A binder for this bacterial VOC family protein must recognize a chemically mixed surface. Aromatic and aliphatic side chains project from its strands among polar ones, and the surrounding loops carry both acids and bases. The problem is to cover the nonpolar groups while leaving the polar ones either a partner or access to water.

The target sequence is: MAACPVVHFEFWSKDAAKCADFYKQVFDWDINFYPEMNDYHLVNAAPPGIGGGIMTPKQGEWPAAMTMYISVDDLKTYCDKIKAAGGQIIVDNMEIPDVGWLSLFKDPDGRVIGLWKQGPGPK

The starting binder, a helical miniprotein of 91 residues, is: PKRSNARSHRQARGLLETIEETIDFIEANPPDSEEAGYMLQILYFLVAQLLEIILKYFAESIEEDRRLMKEARRLLRRGGKAARRLQAAAQ

Predicted complex (target, then binder):
């Protein structure tokens, strides 16, 4: 794999409902609302595109902040590269049984970005 | 093919277990801690992964799917409460 793709995004919003309505109206995004998860809006992927979420974070830059998850084939390889390039590993290798593994890192500007290693199917 | 199968059930259970552990961690930490904040970011990602499996593969006509969706709803309510706790402390 020549380059690691982005596979998930999170829009951070102080008014997630208004943000979701905007993207539904303008771009026909398919969004499911989960009020029980602090008003989380799940953005369903429209292949070949990716999916994501719209939510109100604990803290963050408002209103234009977002984060993303980058798919990798090996977490250690990319965590080592991140450290060598001036990033900081926050979560090293968190296993989700039967699904995959994730890491979190801070880039040199302090953005908290995820790495994702997909496990075997069905997903 | 069937919407859900043994593999999708194992994946949902793995996510539910990890979601619960993540919520436990957040609840055990001060709401203004950086660690709780990072784990809340992870919680939203885990919830998104679980919901995608449910939407893609699960059906109300299947008993195990109903059981897992009920557990998911309970954990989402716990997770939402944890998220609001952290959000309120940041105000």
């Amino acid at each position: 794999m020549a380059a690691c793709p982005v596979v998930h995004f999170e829009f951070w919003s102080k008014d997630a409902a208004k943000c979701a309505d905007f993207y539904k109206q303008v771009f026909d995004w398919d969004i499911n609302f989960y009020p029980e998860m602090n008003d989380y809006h799940l953005v369903n992927a429209a292949p070949p595109g990716i999916g994501g979420g719209i939510m109100t974070p604990k803290q963050g830059e408002w209103p234009a902040a977002m984060t993303m998850y980058i798919s990798v084939d090996d977490l250690k390889t990319y965590c080592d590269k991140i450290k060598a390039a001036g990033g900081q590993i926050i979560v090293d290798n968190m296993e989700i049984p039967d699904v995959g593994w994730l890491s979190l890192f801070k880039d040199p500007d302090g953005r908290v970005i995820g790495l994702w290693k997909q496990g075997p199917g069905p997903k | 093919p069937k919407r859900s199968n043994a593999r999708s059930h194992r994946q949902a259970r793995g996510l539910l277990e990890t979601i619960e552990e993540t919520i436990d961690f957040i609840e055990a930490n001060p709401p203004d801690s950086e660690e709780a904040g990072y784990m809340l970011q992870i919680l939203y990602f885990l919830v998104a992964q679980l919901l995608e499996i449910i939407l893609k593969y699960f059906a109300e006509s299947i008993e195990e799917d109903r059981r897992l969706m009920k557990e998911a709803r309970r954990l989402l309510r716990r997770g939402g409460k944890a998220a609001r706790r952290l959000q309120a402390a940041a105000q």

Nothing here was measured; structures and outcomes alike are computed predictions. Each design mutates the best binder so far, the incumbent, and is compared with it.

The Glu17→Arg variant's predicted affinity for the target is maintained. The glutamate, in binder helix 1, only grazes target Pro97, and the arginine finds no lasting partner. The position seems too peripheral for a charge reversal to matter, and the starting binder remains the incumbent.

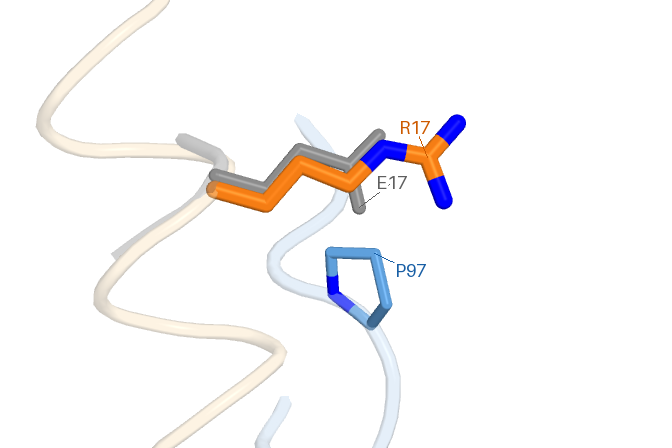
Glu17→Arg beside target Pro97, with the old side chain gray, the new one orange and the target blue. These views use one predicted model apiece and draw its polar contacts as dashes; the discussion ignores those that don't recur across predictions.

The Arg10→Lys design is judged equivalent to the incumbent in modelled binding. Both side chains reach from helix 1 to lie against target Asp98, but only arginine forms a salt bridge. That ion pair apparently adds little, perhaps because water competes for both charges. Arginine stays.

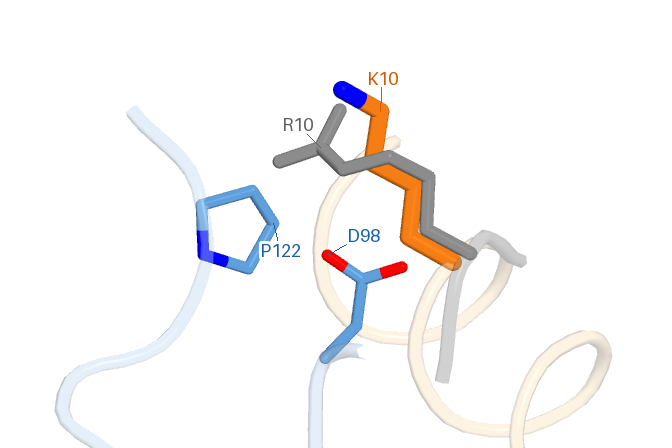
Arg10→Lys with target Asp98 and Pro122.

Introducing Gln87→Glu into helix 3 raises predicted affinity. The glutamate preserves a hydrogen bond to target Asn38 and shifts its packing from target Thr56 to Lys58, while binder Ser33 and Ala90 lose their contacts with that lysine. An acid suits a lysine neighbor, but these mixed changes do not establish charge as the cause. This design becomes the incumbent.

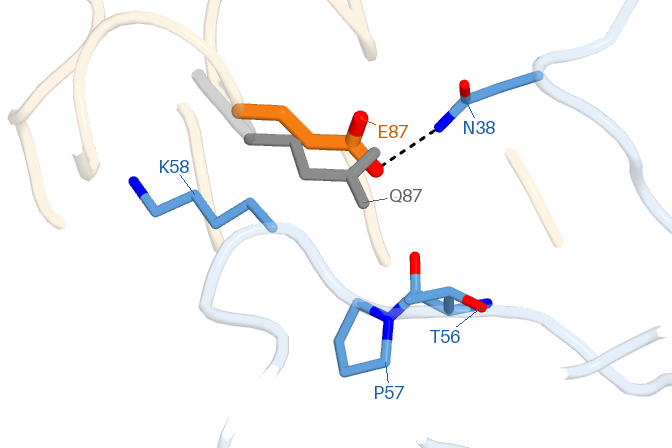
Gln87→Glu with target Asn38, Thr56, Pro57 and Lys58.

The Leu86→Ile variant is expected to keep its affinity. In the incumbent, this helix 3 leucine has no persistent contact with the target, and its isomer merely brushes target Lys58. The mutation is not retained.

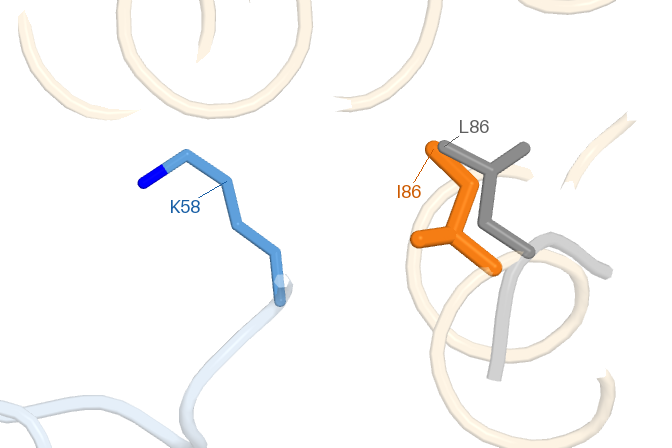
Leu86→Ile beside target Lys58.

Together, Gln11→Tyr, Thr22→Met and Gln41→Glu leave computed affinity about the same. In helix 1, Tyr11 gives up glutamine's hydrogen bonds to the target backbone at Asp98 and Pro120, bonds instead to target Gln118, and lies against Val99, Gly121 and Pro122. Binder Met22 meets target Met94 more fully than threonine does. In helix 2, Glu41 trades a hydrogen bond to the backbone of target Val112 for one to Tyr69.

Elsewhere the binder gains contacts with the target's C-terminal tail but loses some packing by its own Leu15 and Tyr38. Gains and losses may cancel, and the incumbent stands.

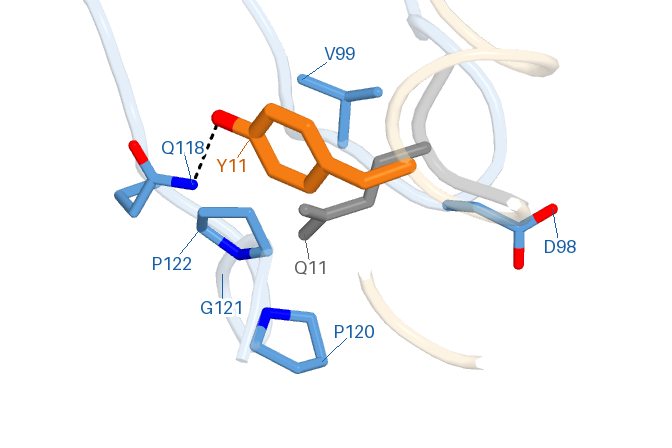
Gln11→Tyr with target Asp98, Val99, Gln118, Pro120, Gly121 and Pro122.

By prediction, Ala83→Gly would make binding little different. Removing this methyl group from helix 3 loosens the contact with target Asn38, while binder Leu51 picks up target Leu42. The methyl appears dispensable, but the change is not carried forward.

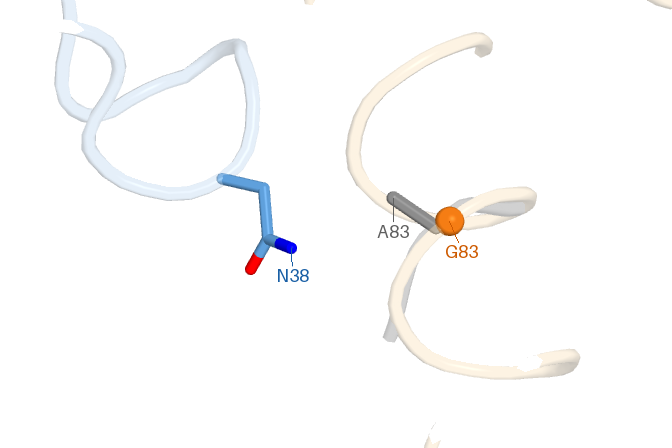
Ala83→Gly beside target Asn38.

The Phe45→Leu variant's modelled affinity holds steady. The phenylalanine, in helix 2, nestles among target His8, Tyr69, Leu102 and Trp116. Leucine reaches all but Leu102, and binder Gln49 gains a contact with target Trp116. An aliphatic group can apparently stand in for the ring, although the incumbent keeps phenylalanine.

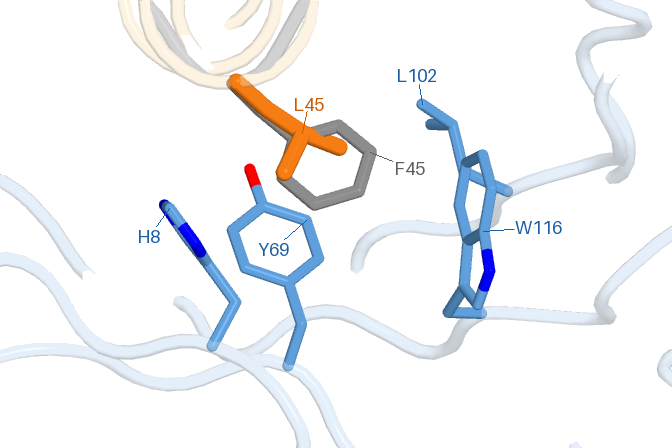
Phe45→Leu among target His8, Tyr69, Leu102 and Trp116.

Set against the incumbent, the design combining Gln41→Leu, Leu86→Gln and Ala90→Val is predicted to bind better. Leu41 in helix 2 forfeits the hydrogen bond to the backbone of target Val112, still rests on that residue, and adds target Leu104; binder Tyr38 loses its own contact with Val112. In helix 3, position 86 remains unengaged and Val90 just reaches target Gln59. A better nonpolar match at position 41 is a plausible explanation, but no design isolates it. All three mutations pass into the new incumbent.

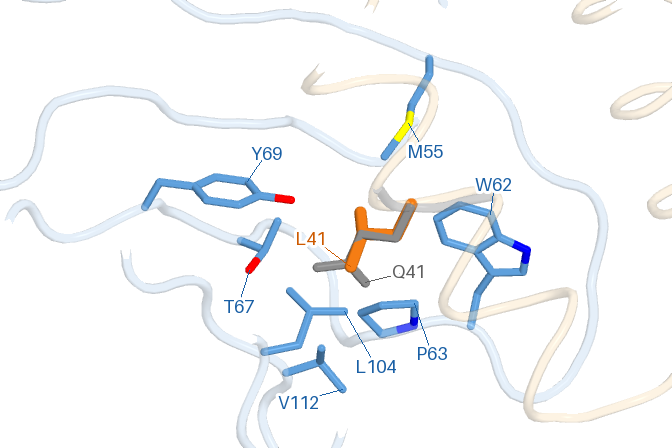
Gln41→Leu with target Met55, Trp62, Pro63, Thr67, Tyr69, Leu104 and Val112.

Introducing Leu40→Ile into helix 2 preserves expected affinity. Neither isomer engages the target consistently, which probably explains the indifference. Leucine stays.

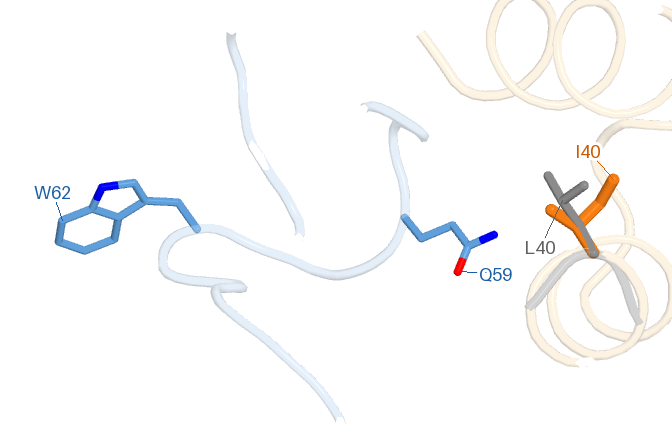
Leu40→Ile with target Gln59 and Trp62.

The Val47→Lys variant suffers a large loss of predicted affinity. Valine in helix 2 sits against target Met37, whereas the lysine variant cannot be placed reliably on the target, so its contacts are unknown. A long, charged side chain is presumably costly to accommodate against the methionine. The mutation is discarded.

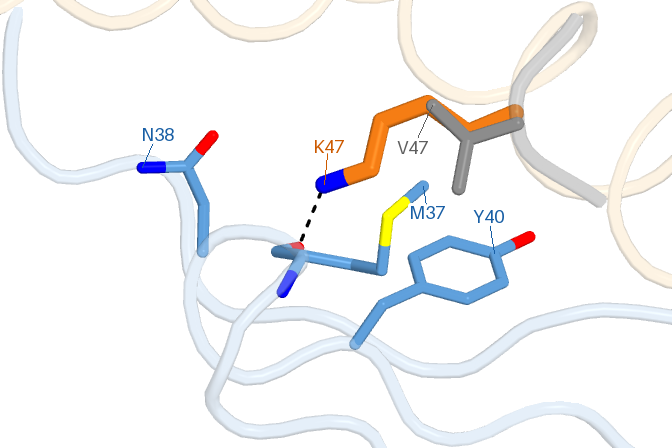
Val47→Lys with target Met37, Asn38 and Tyr40.

The combination of Leu15→Asp, Leu46→Lys and Arg84→Ile severely compromises computed affinity. In the incumbent, Leu15 of helix 1 covers target Ile96 and Val99, and binder Leu46 of helix 2 also meets Ile96. Arg84, in binder helix 3, only skims target Pro35 and Asn38. The variant yields no trustworthy bound arrangement. Placing two charges on a nonpolar patch is the likely cause, though the three effects cannot be separated, and none of the mutations is kept.

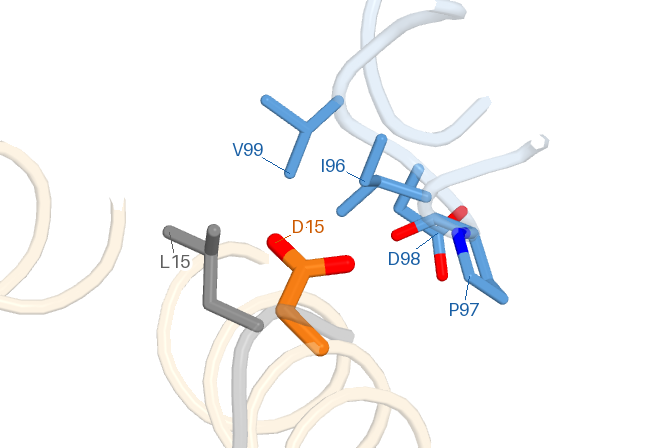
Leu15→Asp, with the variant laid onto the incumbent's pose, beside target Ile96, Pro97, Asp98 and Val99.

On this prediction, Phe45→Asp would make binding far weaker. The helix 2 ring that contacts target His8, Tyr69, Leu102 and Trp116 is gone, and the binder's placement becomes uncertain. Since leucine is tolerated here, lost aromaticity is an unlikely explanation. More probably, a short carboxylate fills the site poorly and pays heavily to shed its water. Phenylalanine remains.

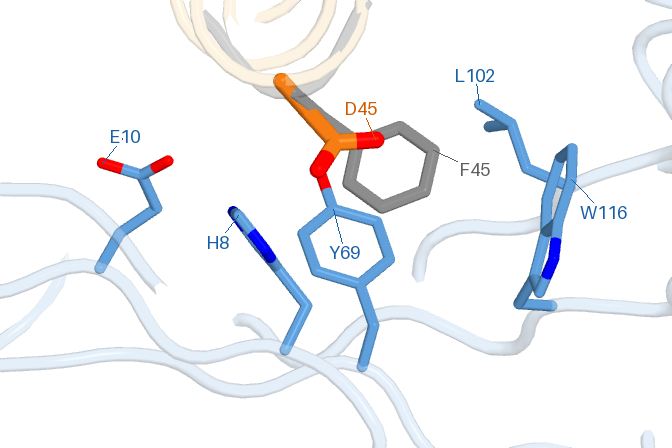
Phe45→Asp, superimposed on the incumbent's pose, with target His8, Glu10, Tyr69, Leu102 and Trp116.

The Val47→Ile variant's expected affinity is essentially unchanged. Isoleucine preserves the helix 2 contact with target Met37, and binder Leu76 gains one with target Tyr34. Taken with the lysine result, this suggests that the position accepts a little extra bulk if it is nonpolar. The incumbent keeps valine.

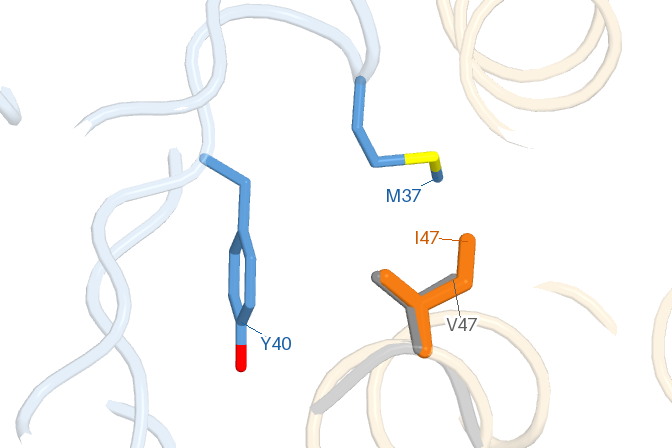
Val47→Ile with target Met37 and Tyr40.

Compared with the incumbent, the Glu87→Ile design is judged equivalent in predicted binding. This helix 3 position loses its hydrogen bond to target Asn38 and most of its contact with Lys58, while binder Val47 gains target Tyr40. Neither the charge nor the hydrogen bond therefore seems essential, and the contacts leave glutamate's earlier advantage over glutamine unexplained. Glutamate stays.

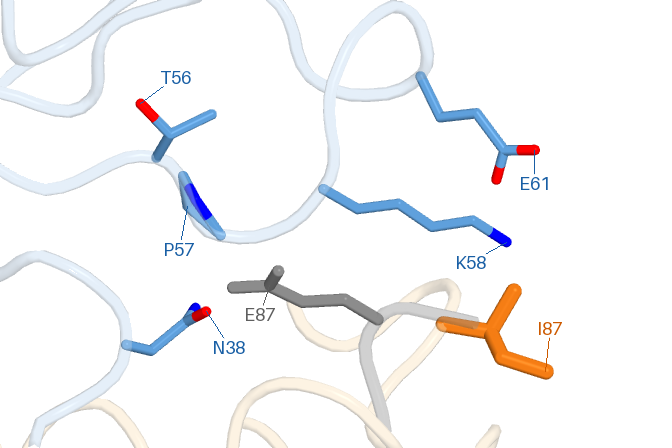
Glu87→Ile with target Asn38, Thr56, Pro57, Lys58 and Glu61.

Introducing Thr18→Val, Thr22→Ser and Tyr38→Asp sharply lowers modelled affinity. Little changes in helix 1, where Val18 still meets target Ile96 and Ser22 remains at the fringe of target Met94. In helix 2, Asp38 keeps contact with target Ile90 but lacks tyrosine's hydrogen bond to target Lys106, and no salt bridge replaces it. Suspicion falls on the loss of tyrosine's reach and bulk, although that mutation is not tested alone. The incumbent stands.

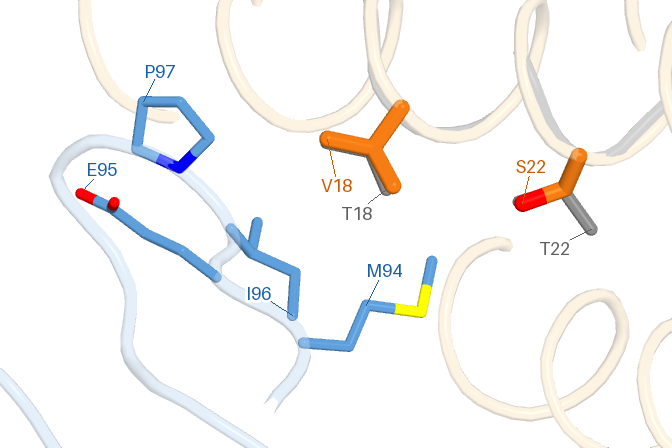
Thr18→Val and Thr22→Ser with target Met94, Glu95, Ile96 and Pro97.

The Glu52→Arg variant gains predicted affinity. The glutamate in helix 2 makes only glancing contact with target His8 and Leu42, whereas arginine forms a hydrogen bond to that histidine. Its greater length and its donor groups probably suit a partner that glutamate hardly reaches. The mutation is adopted.

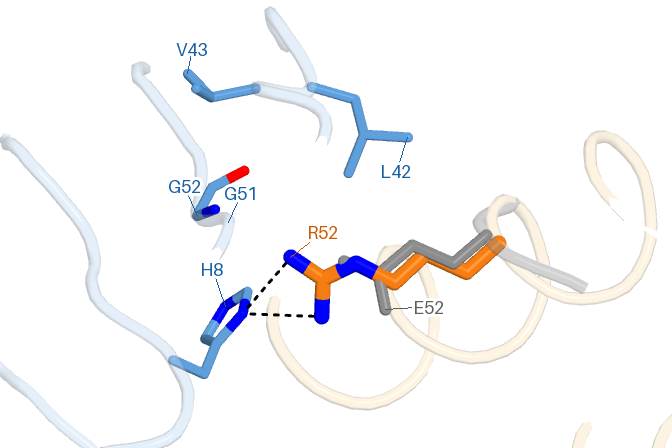
Glu52→Arg with target His8, Leu42, Val43, Gly51 and Gly52.

This design is the best overall, and is predicted to bind far better than the starting binder. It carries Gln41→Leu, Glu52→Arg, Leu86→Gln, Gln87→Glu and Ala90→Val.

Its sequence is: PKRSNARSHRQARGLLETIEETIDFIEANPPDSEEAGYMLLILYFLVAQLLRIILKYFAESIEEDRRLMKEARRLLRRGGKAARRQEAAVQ

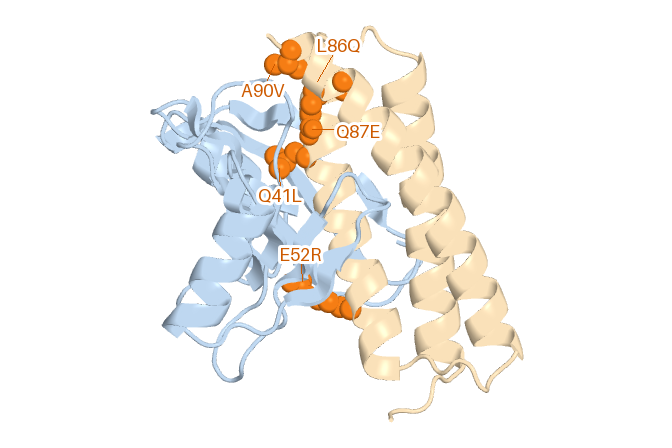
The final complex, with the target pale blue, the binder pale orange and the side chains that differ from the start as orange spheres.

The predictions favor a binder that presents a largely nonpolar face on helix 2. Its Leu41 and Ile42 cover the target strands around Leu104, and a large hydrophobe at binder position 45, phenylalanine or leucine, meets target Tyr69 and Trp116. Binder Leu43, Tyr44 and a valine or isoleucine at 47 gather around target Met37, while binder Leu15, Thr18 and Leu46 cover target Ile96.

Around this core, the favored polar contacts come from long side chains: tyrosine at binder position 38 for target Lys106, and arginine at 52 for target His8. Binder position 87 does better with glutamate than with glutamine but also accepts isoleucine, and positions 10, 17, 40, 83 and 86 tolerate the substitutions tried. What the predictions disfavor most is charge within the nonpolar face, shown singly at binder positions 45 and 47 and suggested by combined mutations at 15, 38 and 46.